# An antibody Fv against an AlpA family phage regulatory protein

The target was an AlpA family phage regulatory protein from Neisseriaceae, possibly a single domain of it: MNQENLTAQEVADLLGIGRRTFLQNYATRPDFPDRIRISKKVQFWKSSEIAQWQDRHQEKRPKVEPV

The starting Fv, numbered sequentially along each chain: VH: QVQLPESGPRLVKPSETLSLTCSVSGEPVNIGDLSWTWIRQHPGKGLEWIGNIFHDGSTNYSPSLKTRLTISIDTSKNQFYLRLNSATAADTAVYYCARVKIIGISYLGPEPADEVWGQGTTVTVSS VL: DIVMTQSPLSLPVTPGEPASISCRSSQSLLDSYGLNLLDWYLQKPGQSPQLLIYLASNRVSGVPDRFSGSGSGTYFTLKISRVEAEDVGVYYCMQSYQTPSTFGQGTKVEIK

Co-folded model of the target and the binder:
């Protein structure tokens, strides 16, 4: 299965940023995938949802040369 | 080194509000994988979980205390607070604050746990 | 609330001998991801509680390997393979499966 559970550090690594930056600036965004919190003590993110979020924020290059 | 001294009045009169502060040193309170928790220990009895607050202000409260209980956080002072209204003798206890890292789960298994408790402060509710 | 019942409540031990503490929950603590949401704490005399074992069987860094946790669902055991004088105190199990988190009554381990 391609779906994997990721820790905060693993998500940060995937995004190419520090763990604290991820938790403070990205995990708090309304459009960022919600963490799964099994309890007050256990959490993870789903890798497929992170990938989908990255795809939605891909900036597409213009196809025609600007004037 | 994370430290969590608890502070507040040690004697509270019945019907008044029990108010405690946990002062956090060694790291910011607004890190998004931490649970800031209050626990108490009644005289001659075991431990009772009171509630917690996350960085985003969301809380979980013990149902037995929920109607009287407020937990809040102040990122500018790096503190979190317990307020328990309408105190009674049953609220006499040692109160602990704790920093509980929310354990990340990966396909490689759980991260190491990391949990720090304050030294505790005794609150007596008495006339 | 999930009721946590420890046995025994008092455990006098001779140094060098094994000790075993059981914890029973009124509901299963095994979640849909295969995790048992059960922790063990030790409160040494005059100290705050400290986490020893998390998720039923994982030792916290620095906890000696003479401590082991086992069990699943509704029945859990903490074992000390050879008790040392520094192991005295009150041991608590705690569930974090549902709110409120709840503790067992405690097991007082003391040198006899």
């Amino acid at each position: 299965m391609n779906q994997e559970n990721l820790t905060a550090q693993e998500v940060a690594d995937l995004l190419g940023i520090g763990r604290r930056t991820f938790l403070q600036n990205y995990a708090t965004r309304p459009d960022f995938p919600d963490r799964i919190r099994i309890s007050k003590k256990v959490q993870f993110w789903k890798s497929s949802e992170i990938a989908q979020w990255q795809d939605r924020h891909q900036e597409k290059r213009p196809k025609v040369e600007p004037v | 080194q994370v430290q969590l001294p608890e502070s507040g009045p040690r004697l509270v009169k019945p019907s008044e509000t029990l108010s405690l502060t946990c002062s956090v040193s060694g790291e910011p309170v607004n890190i998004g994988d931490l649970s800031w928790t209050w626990i108490r220990q009644h005289p001659g009895k075991g431990l009772e979980w009171i509630g917690n607050i996350f960085h985003d202000g969301s809380t979980n409260y013990s149902p037995s205390l929920k109607t009287r209980l407020t937990i809040s956080i102040d990122t500018s002072k790096n503190q979190f607070y317990l307020r328990l209204n309408s105190a009674t003798a049953a609220d006499t206890a040692v109160y602990y604050c704790a920093r509980v890292k929310i354990i990340g789960i990966s396909y490689l298994g759980p991260e190491p746990a990391d949990e720090v408790w304050g030294q505790g402060t005794t609150v007596t509710v008495s006339s | 609330d999930i009721v946590m019942t420890q046995s025994p409540l008092s455990l006098p031990v001779t140094p060098g001998e094994p000790a075993s503490i059981s914890c029973r929950s009124s509901q299963s603590l095994l979640d849909s991801y295969g995790l048992n949401l059960l922790d063990w704490y030790l409160q040494k005399p005059g100290q705050s509680p400290q986490l020893l074992i998390y998720l039923a069987s994982n030792r916290v860094s620095g906890v000696p390997d003479r401590f082991s946790g086992s069990g699943s669902g509704t029945y859990f055991t903490l074992k000390i393979s050879r008790v040392e004088a520094e192991d005295v105190g009150v041991y608590y199990c705690m569930q974090s499966y549902q709110t409120p988190s709840t503790f067992g009554q405690g097991t007082k381990v003391e040198i006899k």

All structures and binding outcomes described here were computed predictions, not measurements.

## The Lys40 loop and the Glu10 helix

The first variant, VH p.Ser35Arg / VL p.Leu55Asn, had weaker predicted binding than the starting design, which remained the baseline. VH Ser35 in CDR-H1 had only grazed target Lys40, and VL Leu55 in CDR-L2 had lightly brushed target Val42. The variant could not be placed reliably on the target, so its new contacts were unknown. A long, positive arginine may have been unwelcome beside a lysine, and a polar asparagine may have been a poor neighbour for a valine.

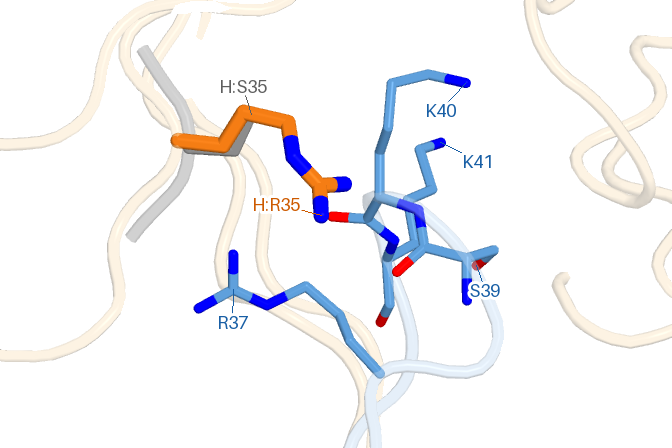
VH p.Ser35Arg, laid onto the earlier design's pose near target Arg37, Ser39, Lys40 and Lys41, with the old side chain gray, the new one orange and target residues blue. Dashes in these pictures mark polar contacts in a single prediction; the text counts only contacts that most of the models share.

With VH p.Ser106Tyr, predicted binding was weaker and the baseline stood. Ser106 in CDR-H3 had formed a hydrogen bond with Glu10, on a target helix. Tyrosine also carries a hydroxyl, but holds it much farther from the backbone on a rigid ring. No dependable complex emerged, and this lone swap suggested that the site suited a short polar side chain.

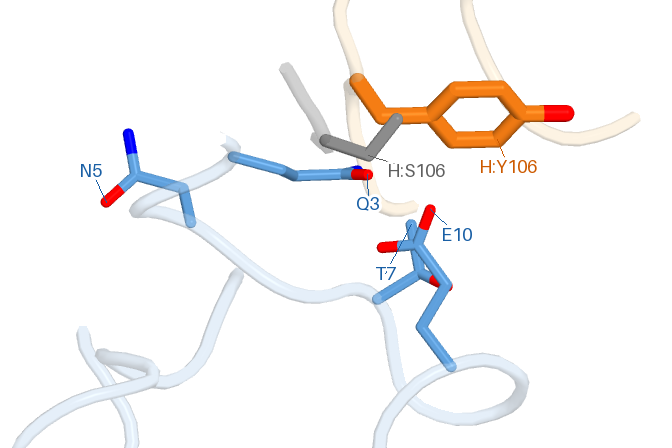
VH p.Ser106Tyr beside target Gln3, Asn5, Thr7 and Glu10.

## Around Arg35 and Arg37

VH p.His55Tyr / p.Leu108Asn strengthened predicted binding, and this variant became the baseline. In CDR-H2, His55 had made only glancing contact with target Arg35, whereas Tyr55 lay against that arginine and hydrogen-bonded to it. An aromatic ring offers a broad surface for arginine's flat, charged end. In CDR-H3, Leu108 had lacked any lasting contact, and Asn108 just reached target Glu10.

Elsewhere, the VH Gly32 backbone gained a hydrogen bond to target Gln24, and VH Asp56 formed a salt bridge with target Arg37. The contacts pointed toward CDR-H2, although the two swaps could not be credited separately.

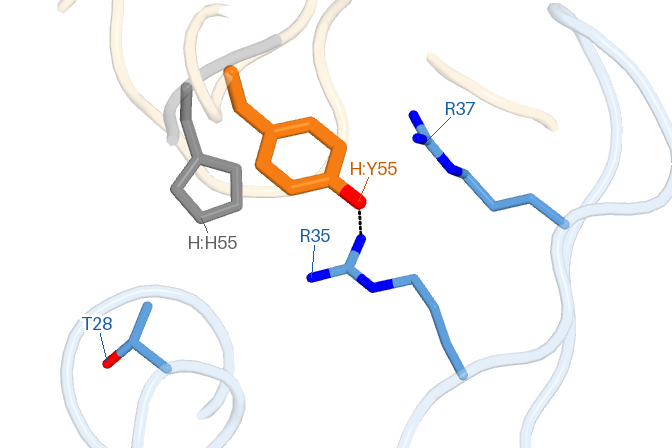
VH p.His55Tyr with target Thr28, Arg35 and Arg37.

Predicted binding was about the same after VH p.Tyr55Phe, so the baseline kept its tyrosine. Without the hydroxyl, the hydrogen bond to target Arg35 disappeared, but Phe55 rested against both Arg35 and Arg37. The hydrogen bond therefore seemed dispensable, perhaps because the ring's contact with the arginines made up for it.

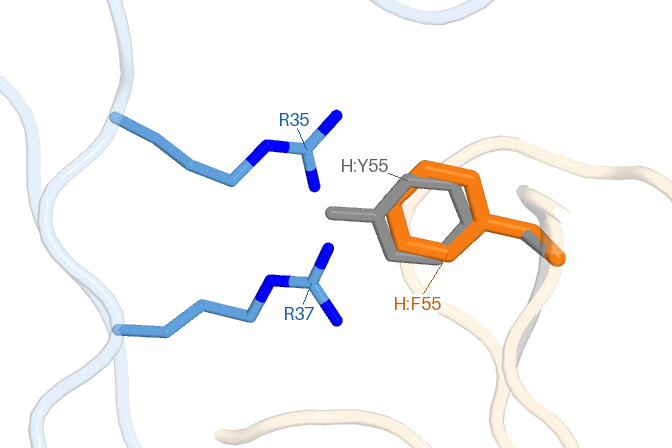
VH p.Tyr55Phe next to target Arg35 and Arg37.

The variant VH p.Ile31Asp / p.Phe54Glu was predicted to bind more weakly and was set aside. Ile31 in CDR-H1 had leaned on target Arg20, while Asp31 only skimmed Arg19, Arg20 and Gln24. Phe54 in CDR-H2 had covered target Arg37 and Lys40, and Glu54 instead made salt bridges with Arg35 and Arg37.

VL Leu37 gained contact with target Ser39, and VL Thr99 a hydrogen bond to Lys40. However, the VH Gly32 backbone lost its hydrogen bonds to target Gln24 and Arg35, and VH Tyr55 lost its bond to Arg35. Arginine and lysine have long hydrocarbon stems as well as charged tips, and the new charge pairs apparently did not repay the lost nonpolar contact and hydrogen bonds.

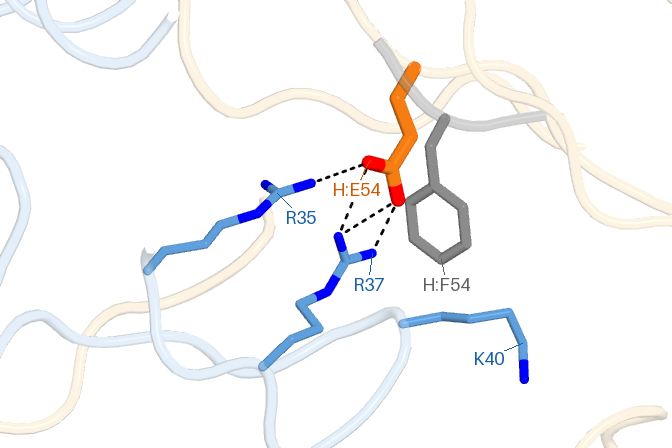
VH p.Phe54Glu among target Arg35, Arg37 and Lys40.

## The Val42–Phe44 strand and the surrounding basic residues

Much weaker predicted binding followed VH p.Ile103Phe / VL p.Leu37Ile, and neither swap was kept. The backbone of VH Ile103 in CDR-H3 had hydrogen-bonded to the backbone of target Lys41 and Gln43, much as neighbouring strands pair in a sheet. VL Leu37 in CDR-L1 had sat at the fringe of target Ser39 and Val42. The variant's position on the target was uncertain. Phenylalanine can make the same backbone bonds, so its bulk may have disturbed the pairing, though the altered branching at VL position 37 could also have contributed.

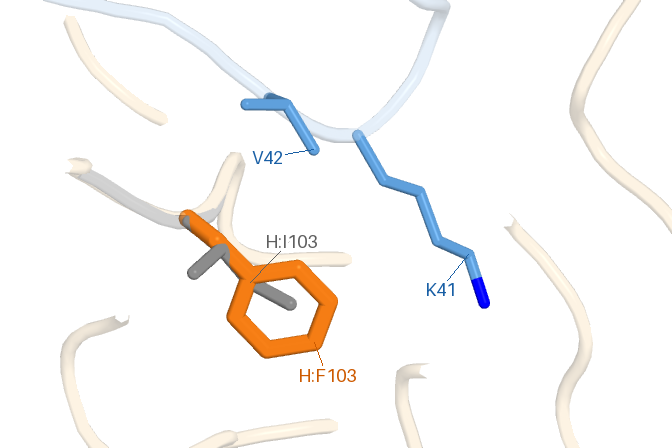
VH p.Ile103Phe alongside target Lys41 and Val42.

For VH p.Phe54Arg / VL p.Leu55Phe, predicted binding was far weaker, leaving the baseline in place. No trustworthy pose was found. Arginine would have put a positive charge where VH Phe54 had met target Arg37 and Lys40, and the larger ring in VL might have crowded target Val42, which Leu55 had merely brushed. Both charges had now been tried at VH position 54 without benefit. That fitted a preference for an uncharged ring, although each had come with a second swap.

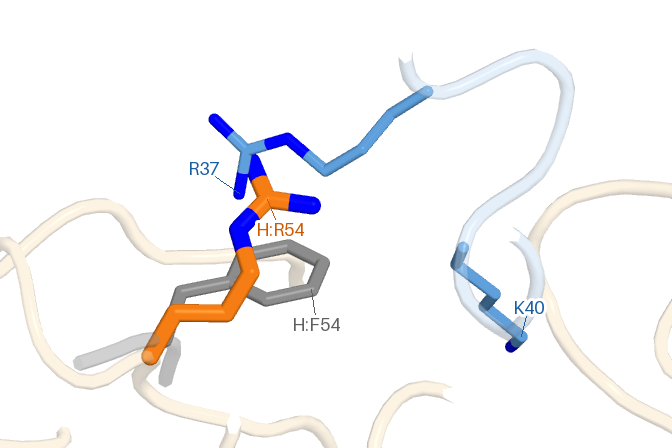
VH p.Phe54Arg facing target Arg37 and Lys40.

VH p.Ile31Leu / p.Asp33Asn made predicted binding much weaker and was dropped. These CDR-H1 residues faced a target helix, with Ile31 against Arg20, and Asp33 touching Leu23 while forming a salt bridge with Arg19. Asparagine keeps roughly the shape of aspartate but has no charge, so loss of the salt bridge was a plausible cause. With no reliable complex to inspect, an effect of the differently branched leucine could not be excluded.

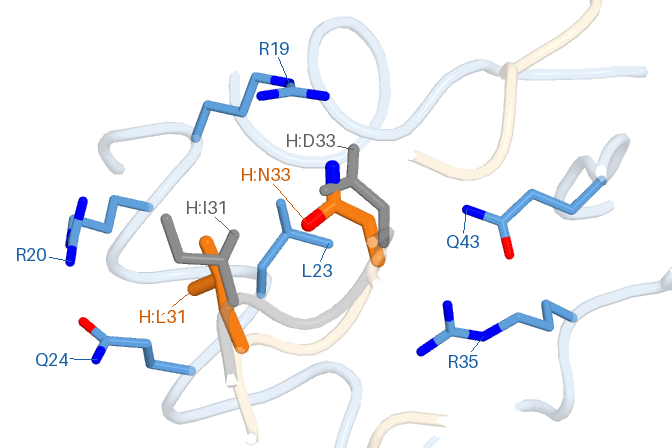
VH p.Ile31Leu / p.Asp33Asn with target Arg19, Arg20, Leu23, Gln24, Arg35 and Gln43.

The light-chain variant VL p.Asp39Glu / p.Ser101Pro had far weaker predicted binding, and the baseline was retained. Asp39 in CDR-L1 had formed a salt bridge with target Lys41, and Ser101 in CDR-L3 a hydrogen bond with target Lys40. The new arrangement could not be resolved. Glutamate preserves the charge but carries it one carbon farther out, while proline removes the hydroxyl and constrains the backbone. Either might have upset a close fit around the two lysines.

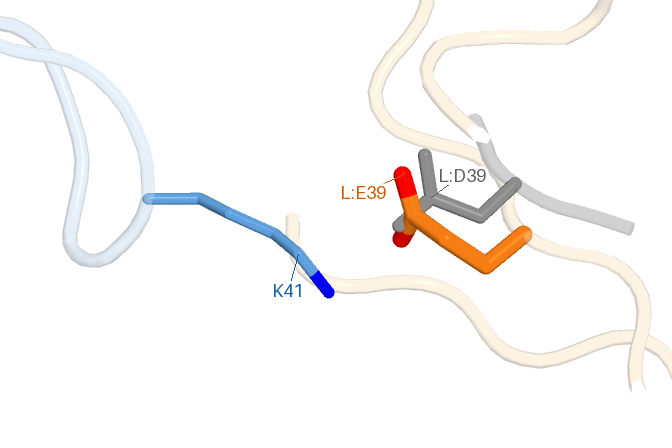
VL p.Asp39Glu beside target Lys41.

Predicted binding was also much weaker with VH p.Ile102Ala / p.Ile103Pro, which was not carried forward. In CDR-H3, Ile102 had nestled against target Lys41, Val42 and Gln43, next to the backbone pairing made by Ile103. Alanine offers little of isoleucine's nonpolar surface, and proline has no backbone NH to donate to a hydrogen bond. The variant gave no convincing pose, perhaps because it undermined both side-chain contact and strand pairing.

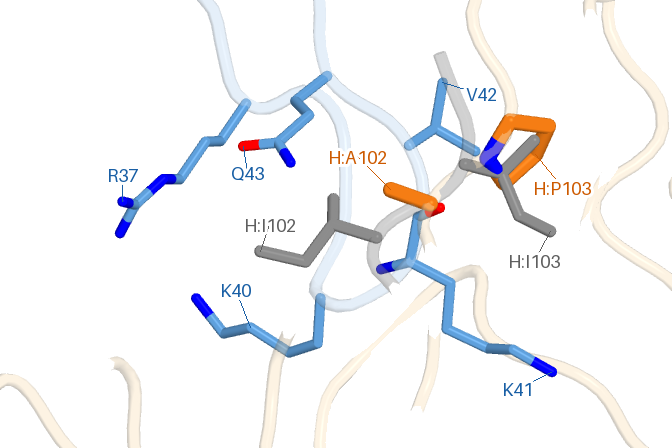
VH p.Ile102Ala / p.Ile103Pro near target Arg37, Lys40, Lys41, Val42 and Gln43.

## The N-terminal segment and Arg19

With VH p.Val100Thr / p.Tyr107Glu, predicted binding was stronger, and both CDR-H3 swaps entered the baseline. Val100 had touched target Lys41, whereas Thr100 held no persistent contact. Tyr107 had lain against target Glu4. Glu107 contacted both Gln3 and Glu4 and hydrogen-bonded to the backbone of Glu4 and Asn5. VH Asn108 also gained a hydrogen bond to target Gln3, while VL Tyr41 lost one to target Lys41.

A carboxylate is a good acceptor for exposed backbone NH groups in a loop. This may have outweighed the repulsion between VH Glu107 and the nearby target Glu4, though neither swap was tested alone.

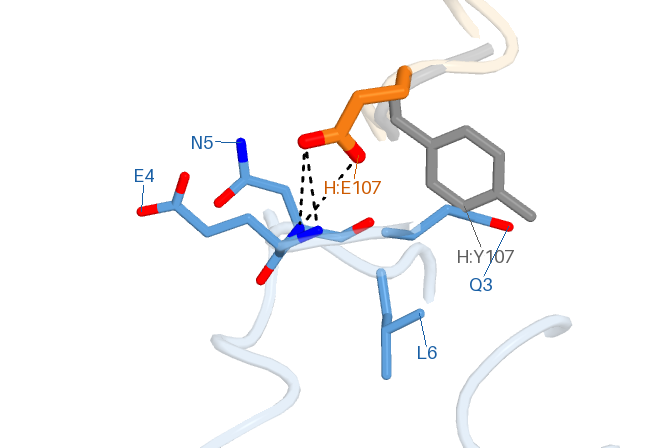
VH p.Tyr107Glu against target Gln3, Glu4, Asn5 and Leu6.

VH p.Glu27Ala / p.Glu111Asp left predicted binding far weaker, so the baseline did not move. Glu27 in CDR-H1 had made no consistent target contact. Glu111 in CDR-H3 had rested on target Thr7 and formed a salt bridge with Arg19. The variant could not be positioned with confidence. The shorter aspartate may have failed to reach Arg19, although removing Glu27 also took away negative charge from a binder facing a basic surface.

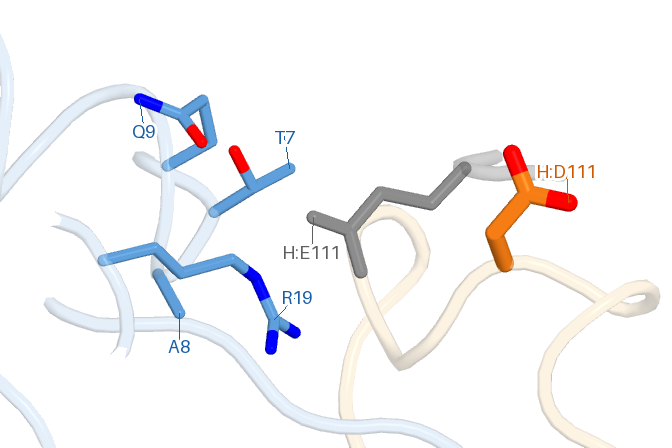
VH p.Glu111Asp, laid onto the earlier design's pose, with target Thr7, Ala8, Gln9 and Arg19.

## The turn from Ser39 to Lys41

The swap VL p.Ser96Asp gave stronger predicted binding and set a new baseline. Ser96 in CDR-L3 had simply touched target Lys41. Asp96 contacted both Lys40 and Lys41, hydrogen-bonded to their backbone and to Ser39, and made a salt bridge with Lys40. A short acidic side chain seemed to suit both the shape and the charge of this turn, and here the gain belonged to a single swap.

The rest of the interface adjusted. VH Asn60 came against target Lys40 and VH Thr100 against Lys41, while VH Ile102 gained a backbone hydrogen bond to Gln43. The VH Asn30 backbone lost a hydrogen bond to target Gln24, VH Glu107 stopped pressing on Glu4, and VL Asp31 lost contact with Ile38.

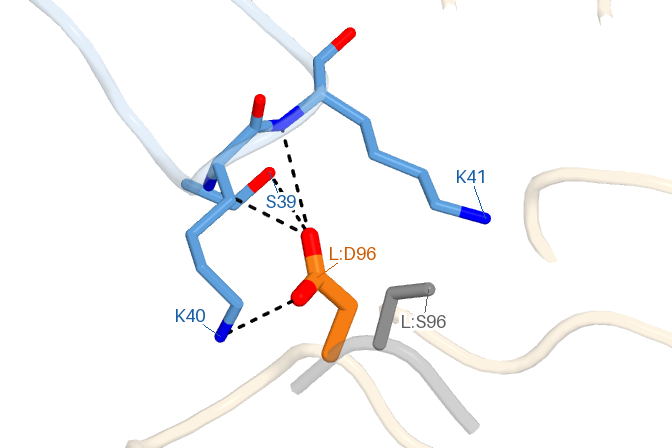
VL p.Ser96Asp at target Ser39, Lys40 and Lys41.

Predicted binding was weaker for VH p.Ser35Tyr / p.Ile102Met, and the baseline held. Ser35 had grazed target Lys40, while Tyr35 lay against Lys41. Met102 still touched target Lys41 and Gln43 and reached Arg37, but lacked isoleucine's contact with Val42 and its backbone hydrogen bond to Gln43.

VL Leu35 gained contact with target Val42, and VL Asp96 a salt bridge with Lys41. Meanwhile, VH Trp49 came away from target Lys40, and VH Tyr55 lost both its close contact and its hydrogen bond with Arg37. The larger or longer side chains may have displaced useful neighbours.

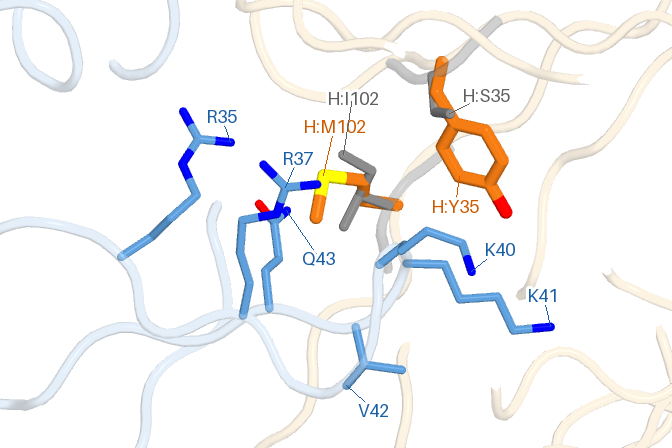
VH p.Ser35Tyr / p.Ile102Met with target Arg35, Arg37, Lys40, Lys41, Val42 and Gln43.

## Gln3 and Glu10

VH p.Asn108Asp left predicted binding essentially unchanged, so asparagine stayed. Asn108 in CDR-H3 had hydrogen-bonded to target Gln3 and Glu10, whereas Asp108, which lacks the amide donor, kept no stable contact. VH Asn60 also lost contact with target Lys40, and VH Ile105 lost its backbone pairing with Gln43 and its contact with Phe44. The contacts did not explain why these losses cost so little.

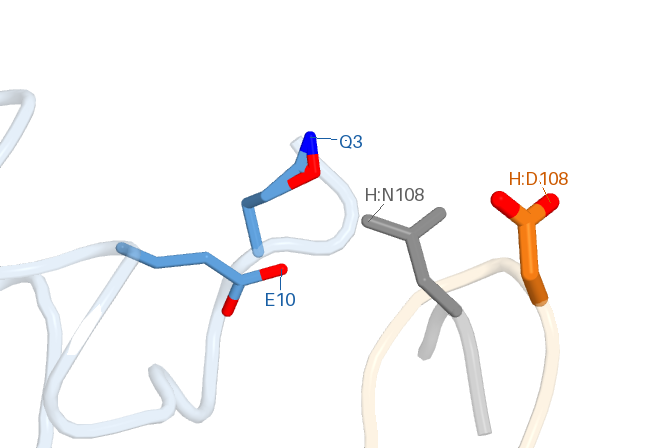
VH p.Asn108Asp near target Gln3 and Glu10.

## The interface as a whole

The best design carried VH p.His55Tyr / p.Val100Thr / p.Tyr107Glu / p.Leu108Asn / VL p.Ser96Asp. Its predicted binding was far stronger than that of the starting design, and its interface was modelled with confidence.

The final sequences: VH: QVQLPESGPRLVKPSETLSLTCSVSGEPVNIGDLSWTWIRQHPGKGLEWIGNIFYDGSTNYSPSLKTRLTISIDTSKNQFYLRLNSATAADTAVYYCARTKIIGISENGPEPADEVWGQGTTVTVSS VL: DIVMTQSPLSLPVTPGEPASISCRSSQSLLDSYGLNLLDWYLQKPGQSPQLLIYLASNRVSGVPDRFSGSGSGTYFTLKISRVEAEDVGVYYCMQDYQTPSTFGQGTKVEIK

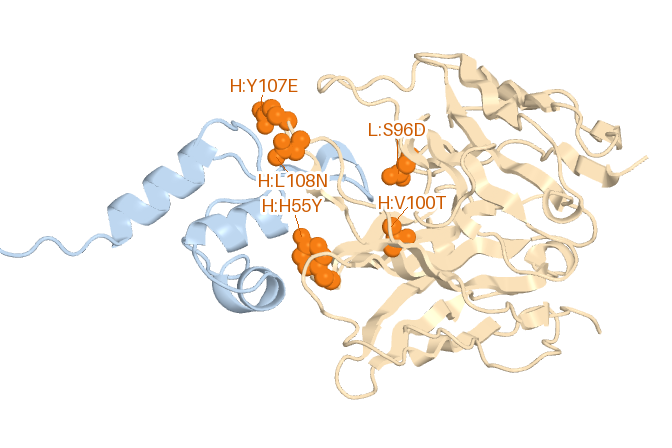
The whole final complex, with the target pale blue, the binder pale orange and the side chains that differ from the start as orange spheres.

The predictions favored acidic and polar side chains fitted closely around target Lys40 and Lys41. VL Asp96 gave the clearest evidence, alongside salt bridges from VL Asp39 and VH Glu115 and hydrogen bonds from VL Tyr41, Thr99 and Ser101. Along target Lys41 to Phe44, they favored a CDR-H3 backbone free to pair with the strand, with isoleucines at VH positions 102, 103 and 105.

Target Arg35 and Arg37 appeared to suit aromatic rings, with phenylalanine at VH position 54 and tyrosine or phenylalanine at 55, next to the acidic VH Asp56. Target Arg19 was met by VH Asp33 and Glu111, and Arg20 by the nonpolar VH Ile31. Toward the target's N-terminus, the favored design had a small serine at VH position 106 for Glu10 and a glutamate at 107 for the exposed backbone, while 108 tolerated either asparagine or aspartate.

The predictions argued against positive charge beside the target's lysines and arginines, added bulk at VH positions 35, 103 and 106, and proline where hydrogen bonds were needed. They also discouraged trading nonpolar contact for charge alone, or neutralizing or resizing an acid already in a salt bridge. Apart from the one at position 106, these cautions came from paired swaps and remained inferences about the individual residues.